User: The target is a DRTGG domain-containing protein from an Armatimonadota bacterium: MRWSDLVAALDATEAVSAPDFEFENCAAADLLSDILGTDKEDFVILTGQASPQAIRTAIAVGALGMVVVRGKHLPAETIALAENHGVPLAVTRLRMFETCVTAGEHLWTSPSIKS
The starting binder is a nanobody: EVQLVESGGGLVQPGGSLRLSCAASGRISSLGIMGWYRQAPGKGRELVAGILTGDGITGYADSVKGRFTISRDNAKNTLYLQMNSLRPEDTAVYYCAFKEFERRGGKRKRYEYWGQGTLVTVSS

Predicted complex (target, then binder):
Amino acid sequence: MRWSDLVAALDATEAVSAPDFEFENCAAADLLSDILGTDKEDFVILTGQASPQAIRTAIAVGALGMVVVRGKHLPAETIALAENHGVPLAVTRLRMFETCVTAGEHLWTSPSIKS
Amino acid sequence: EVQLVESGGGLVQPGGSLRLSCAASGRISSLGIMGWYRQAPGKGRELVAGILTGDGITGYADSVKGRFTISRDNAKNTLYLQMNSLRPEDTAVYYCAFKEFERRGGKRKRYEYWGQGTLVTVSS
Repeated sequence: MRWSDLVAALDATEAVSAPDFEFENCAAADLLSDILGTDKEDFVILTGQASPQAIRTAIAVGALGMVVVRGKHLPAETIALAENHGVPLAVTRLRMFETCVTAGEHLWTSPSIKS
Repeated sequence: EVQLVESGGGLVQPGGSLRLSCAASGRISSLGIMGWYRQAPGKGRELVAGILTGDGITGYADSVKGRFTISRDNAKNTLYLQMNSLRPEDTAVYYCAFKEFERRGGKRKRYEYWGQGTLVTVSS
């Protein structure tokens, strides 16, 4: 699945953009401790966390990008940190359940799934 | 380079406790994760617990939540795993790992460093 397709499917606003990329998984979590329990490859984080700590977590676990749900306001420090480390960052108005369903539909039906 | 050496493994009865240590040598960056992994006989290696080297935020596998505690002593450059209420299914070789992600010239590069492991056996 491509990042641009996910952003479009979620009607998301990019706070930090990057060149488009493919990813194979999502990790959905509202607690940063649950993101640390993930051992996935080539994944995008779906989270309700808007803090700079969420960005540092994404960097540490090697996430390809992050989507914040529920239309949360992103602090300037969060945006700056993501921008400085090249972490693609978007916000959707969808709640976590709808976000996961939408991402799952596109992730498993995408014609660009091959490596 | 980073080297990791685990210690503190051994034989313990169910319900017992054990503390693992991981001595790190070399530079541990503030943008990585240190963690404990385990591998039971015939199983794949699984994450047990992790700690961010910058913020100290911790995370646990569901199977060990409430029983295990990860901590780090930065002055000694040592990672710990306190294991309480041990069960036979906790029997495994436990590995210390450090993983970091570095960006250079717009590219991401992942580094992993692993210890050699320490055996924990929980048996009645």
Where do they meet?

Model: On target helices carrying Leu36, Arg56 and Ala60, and on nearby loops with acidic residues such as Asp39 and Glu41. Numbering is sequential along each chain, with no antibody scheme. All structures and binding effects here are computed, not measured. Each mutant is compared with the reference, the best binder so far.

User: Would changing binder leucine 31 to glutamate and glycine 59 to phenylalanine improve our hit?

Model: No, a large setback is predicted. Leu31 in CDR1 grazes target Ile59, Ala60 and His85, and Gly59 in CDR2 grazes target Ser33 and Leu36. The mutant has no reliable placement. Charge near a greasy patch or added bulk could be responsible.

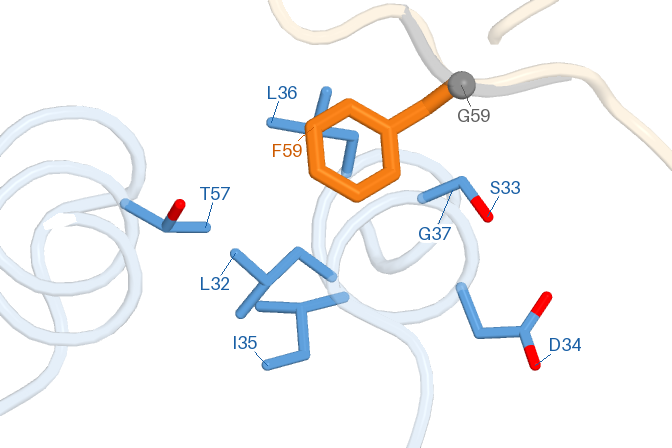
Glycine 59 to phenylalanine, overlaid on the reference pose near target Ser33 and Leu36, with the old side chain gray, the new orange and target residues blue. Each close-up shows one of several predicted models, with close polar atoms joined by dashes; the text follows the consensus of the predictions, so the two can differ.

User: Would you keep or drop leucine 52 to arginine with lysine 109 to glutamine?

Model: Drop it; predicted binding suffers badly. Leu52 in CDR2 rests on target Leu36 and Thr57, while Lys109 in CDR3 has no lasting contact. No convincing pose emerges, perhaps because arginine brings charge into a nonpolar contact.

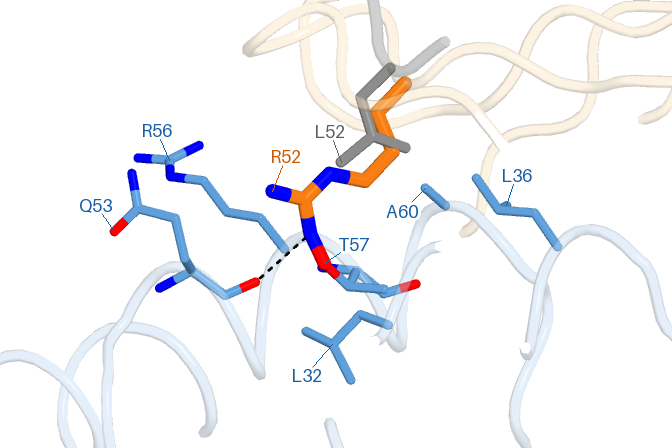
Leucine 52 to arginine near target Leu36 and Thr57.

User: True or false: arginine 110 to histidine binds less tightly than the reference.

Model: True, in the predictions. Arg110 in CDR3 forms a salt bridge with target Glu41, and the mutant's placement is uncertain. Histidine, shorter and mostly neutral, probably cannot match arginine's reach or charge.

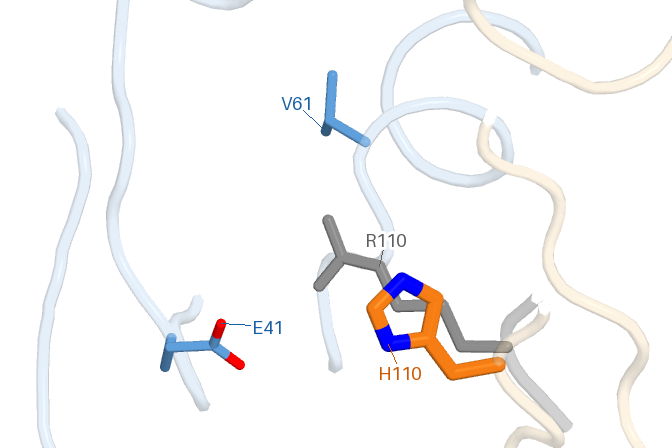
Arginine 110 to histidine near target Glu41 and Val61.

User: I'm worried glycine 59 to isoleucine with arginine 103 to glutamine might wreck binding. Should I be?

Model: Yes, binding is predicted to worsen sharply, with no dependable pose. Isoleucine may crowd target Ser33 and Leu36. Arg103 in CDR3 hydrogen-bonds to the target's His85 backbone and lies against Gly86, which glutamine may not reproduce.

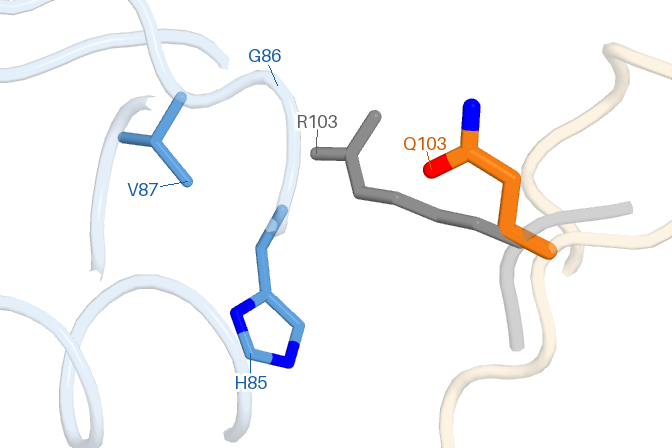
Arginine 103 to glutamine, overlaid on the reference pose near target His85 and Gly86.

User: Does aspartate 55 to tryptophan make the association less stable?

Model: Yes, far less stable in the modelling. Asp55 in CDR2 lies against target Arg56 and forms a salt bridge with it. The mutant finds no clear pose, suggesting that this polar spot suits a small acid better than a bulky ring.

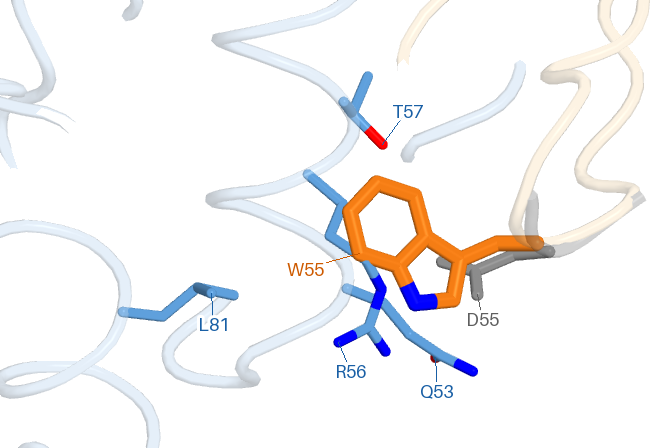
Aspartate 55 to tryptophan, overlaid on the reference pose near target Gln53 and Arg56.

User: Is arginine 103 to asparagine with arginine 110 to glycine better, worse or the same?

Model: Much worse, by prediction, and it cannot be placed reliably. It removes the long side chains reaching target His85 and Glu41, plausibly loosening CDR3 at two points.

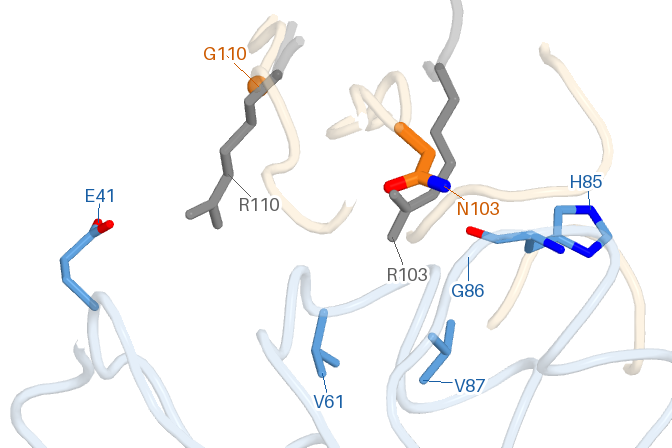
Arginine 103 to asparagine and arginine 110 to glycine, overlaid on the reference pose near target His85 and Glu41.

User: Would swapping in glycine 59 to isoleucine with arginine 110 to methionine be an improvement?

Model: No, the models show a major setback and no trustworthy pose. Methionine cannot form a salt bridge with target Glu41, and isoleucine adds bulk by target Leu36. Either could be the cause.

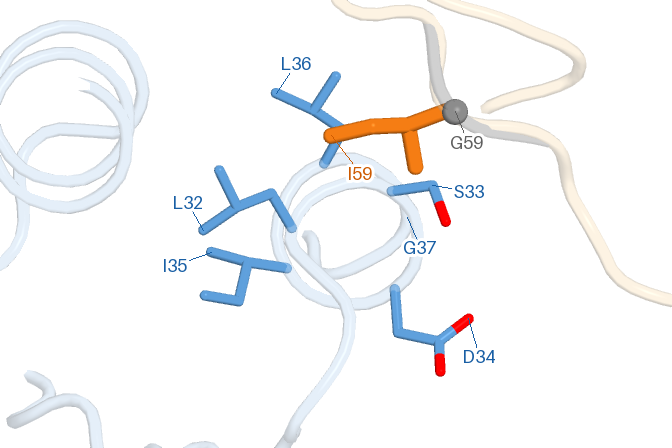
Glycine 59 to isoleucine, overlaid on the reference pose near target Ser33 and Leu36.

User: Keep or drop leucine 52 to arginine with arginine 108 to phenylalanine?

Model: Drop it; computed binding falls steeply, leaving the pose unresolved. Arg108 in CDR3 touches target Leu64 and hydrogen-bonds to the Ala63 backbone, a bond phenylalanine's ring cannot make. Arginine at binder position 52 again puts charge by target Leu36.

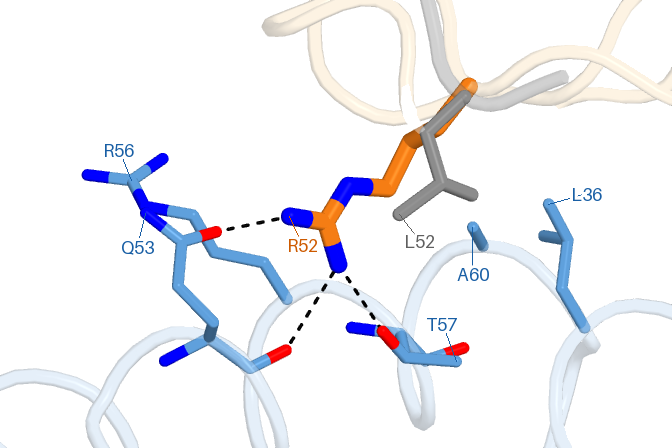
Leucine 52 to arginine near target Leu36, Thr57 and Ala60.

User: True or false: leucine 31 to aspartate with threonine 58 to valine weakens binding.

Model: True, greatly so in the predictions, with no settled pose. Thr58 in CDR2 only brushes target Ser33 and Leu36. Both mutants with an acid at binder position 31 fare badly, hinting that charge is unwelcome near target Ile59 and Ala60, but neither isolates it.

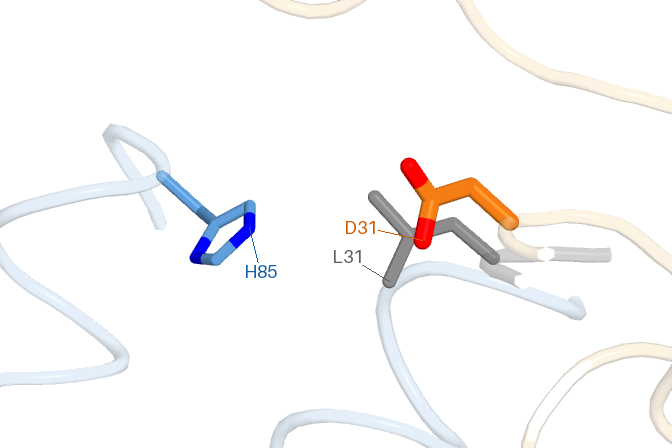
Leucine 31 to aspartate near target His85.

User: Should I worry about arginine 103 to tyrosine?

Model: No, it is predicted to enhance binding, and becomes the reference. Arginine's hydrogen bond to the target's His85 backbone gives way to tyrosine lying across Asn84, His85 and Gly86. A broad ring probably covers this stretch better. Binder Leu31 also gains contact with target Arg56, while binder Asp55 stops resting against it.

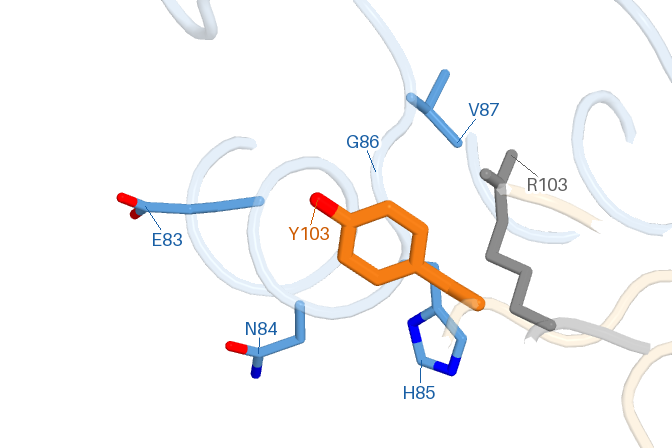
Arginine 103 to tyrosine near target Asn84, His85 and Gly86.

User: Does leucine 52 to valine with phenylalanine 101 to leucine destabilize the association?

Model: Yes, severely in the modelling, and no credible pose remains. Leu52 sits against target Leu36 and Thr57, and Phe101 in CDR3 against target Gly62. Both replacements stay greasy, so shape or reach may be at fault.

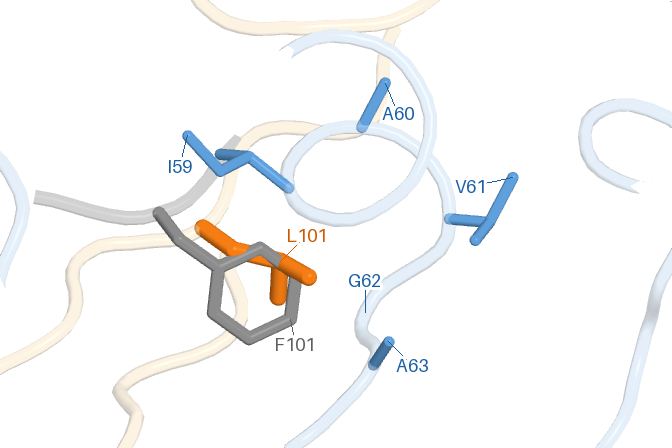
Phenylalanine 101 to leucine near target Ile59 and Gly62.

User: Is isoleucine 57 to leucine with lysine 109 to glutamate better, worse or the same?

Model: Better, by prediction, and both mutations join the reference. In CDR2, Ile57 touches target Leu36 and Gln53, whereas Leu57 meets Leu32 and Leu36, a more hydrophobic pairing. Binder framework Lys65 regains its starting salt bridge with target Asp34. Position 109 has no lasting contact either way, though its share of the gain is unknown.

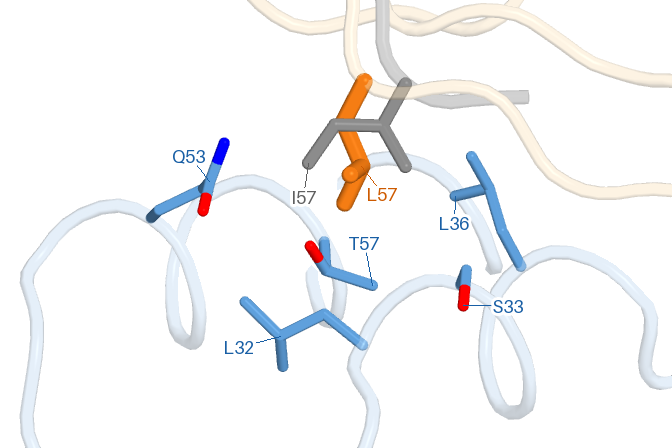
Isoleucine 57 to leucine near target Leu32, Leu36 and Gln53.

User: Would swapping in aspartate 55 to threonine with leucine 57 to proline help?

Model: No, a predicted setback. Threonine keeps the hydrogen bond Asp55 now makes to target Gln53, but proline leaves target Leu32 and Leu36 for Gln53. Binder Leu47 and Leu52 shift their contacts, and Lys65 loses target Asp34. Proline may be distorting CDR2.

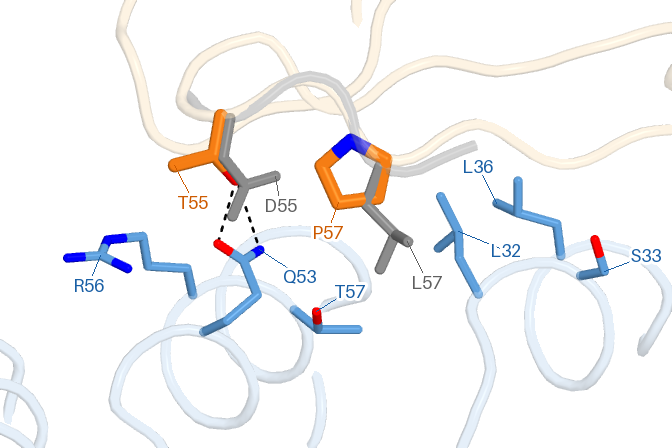
Leucine 57 to proline and aspartate 55 to threonine near target Leu32, Leu36 and Gln53.

User: Keep or drop glycine 32 to lysine with leucine 52 to tryptophan?

Model: Drop it; modelled binding suffers greatly, with no clear placement. Gly32 in CDR1 skims target Ala60, and Leu52 rests on target Leu36. Both replacements are much larger and may not fit.

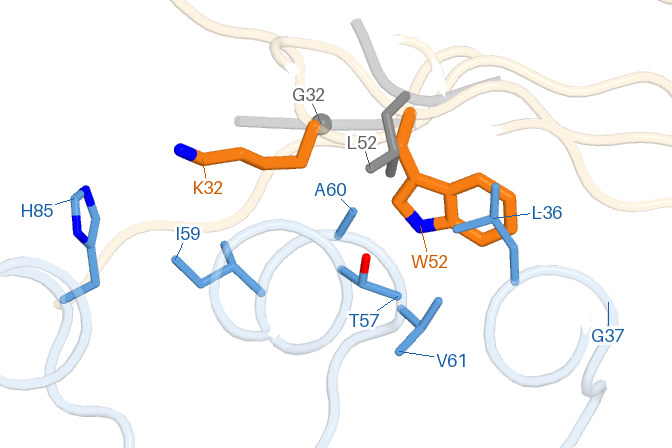
Leucine 52 to tryptophan and glycine 32 to lysine, overlaid on the reference pose near target Leu36 and Ala60.

User: True or false: glycine 54 to serine with phenylalanine 101 to tyrosine binds less tightly.

Model: False; it is predicted to bind more tightly and becomes the reference. Ser54 in CDR2 just reaches target Arg56, where glycine has no steady contact. Tyr101 keeps phenylalanine's contacts with target Ile59, Val61 and Gly62 but loses Ala60. These changes don't clearly explain the gain.

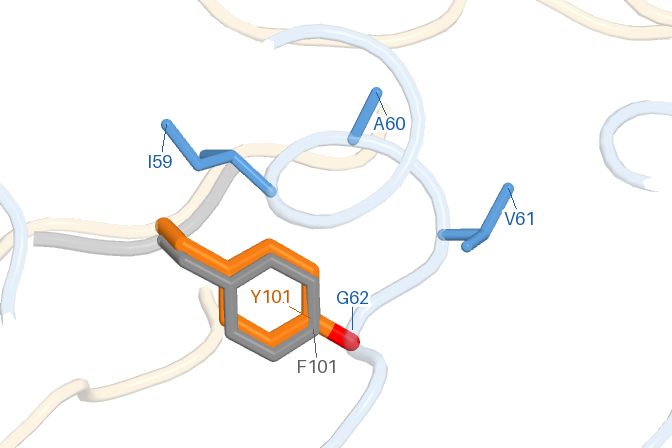
Phenylalanine 101 to tyrosine near target Ile59, Val61 and Gly62.

User: Should I worry that tyrosine 101 to leucine might wreck binding?

Model: Yes, binding is predicted to worsen greatly. Leucine keeps target Ile59 but loses Val61 and Gly62. Binder Tyr103 also loses target Asn84, Arg108 its bond to the target's Ala63 backbone, and Arg110 its bridge to target Glu41. Leucine apparently offers nothing in exchange.

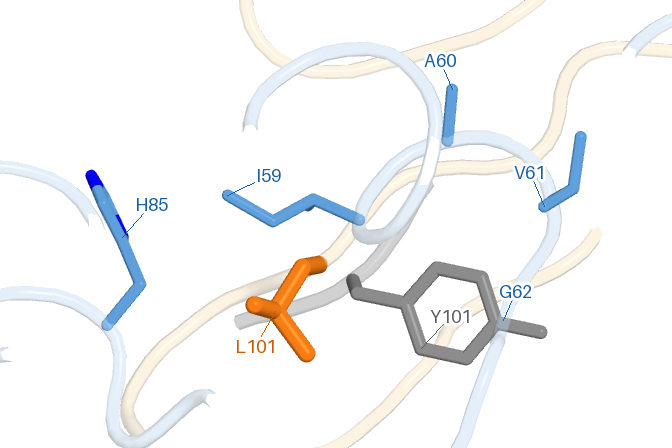
Tyrosine 101 to leucine near target Ile59, Val61 and Gly62.

User: Does tyrosine 103 to phenylalanine with arginine 108 to serine make the association less stable?

Model: Yes, much less stable, as computed. Phe103 only skims target His85 and Gly86, where tyrosine lies firmly, and loses Asn84. Ser108 gives up the bond to the target's Ala63 backbone and holds nothing steadily. The missing hydroxyl, the missing arginine or both may matter.

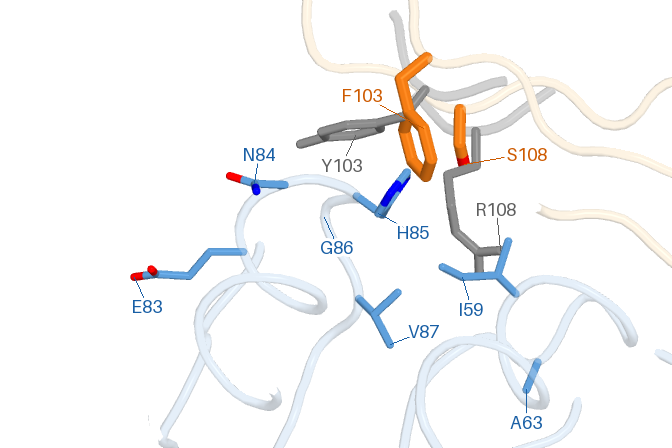
Tyrosine 103 to phenylalanine and arginine 108 to serine near target Ala63, His85 and Gly86.

User: Is tyrosine 101 to threonine better, worse or the same?

Model: Better in the predictions, so it is kept. Threonine loses target Val61 but holds Ile59 and Gly62 and hydrogen-bonds to the Ile59 backbone. The same three neighboring contacts vanish as with leucine, but now binder Tyr103 bonds to the target's Ala63 backbone and touches Val87, and Arg108 forms a salt bridge with target Asp42. A small polar residue seems to let CDR3 settle differently, so neither a ring here nor the Glu41 bridge looks essential.

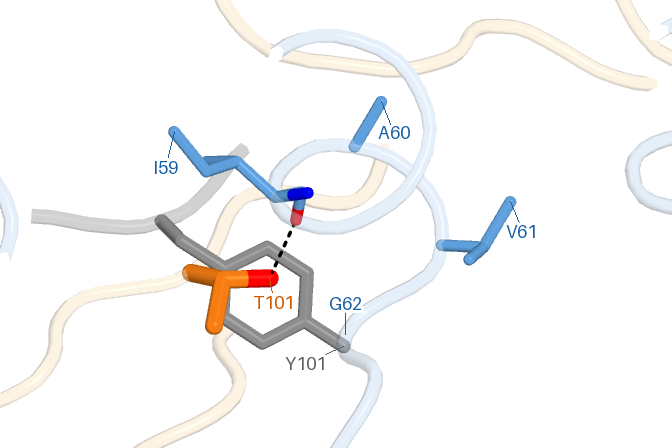
Tyrosine 101 to threonine near target Ile59 and Gly62.

User: Which design is best overall?

Model: This one, predicted to bind far better than the start, with a confidently modelled interface: EVQLVESGGGLVQPGGSLRLSCAASGRISSLGIMGWYRQAPGKGRELVAGILTSDGLTGYADSVKGRFTISRDNAKNTLYLQMNSLRPEDTAVYYCAFKETEYRGGKRERYEYWGQGTLVTVSS
It carries Ser54, Leu57, Thr101, Tyr103 and Glu109.

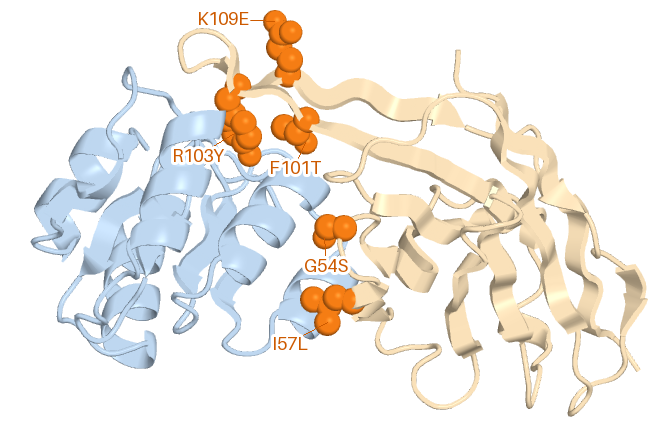
The final complex, target pale blue and binder pale orange, with side chains that differ from the start as orange spheres.

User: What does this target want from a binder?

Model: The predictions favor leucines at binder positions 52 and 57 against target Leu36, with Asp55 bonding to target Gln53. Binder Leu31, Ile33 and Leu47 add packing, and Lys65 pairs with target Asp34.

In CDR3, they favor a small hydrogen-bonding threonine at 101 by target Ile59, and tyrosine at 103 across target His85 to Val87. Long arginines suit 108 and 110, bonding to the target backbone from Ala60 to Gly62, with Arg108 also reaching Asp42. Binder Glu112 remains near target Glu41, an untested possible repulsion.

They disfavor tryptophan at binder position 55, leucine at 101 and histidine at 110. On weaker evidence, from paired mutations, they also disfavor acids at 31, bulk at 32 or 59, proline at 57, and replacing Leu52 or Arg108.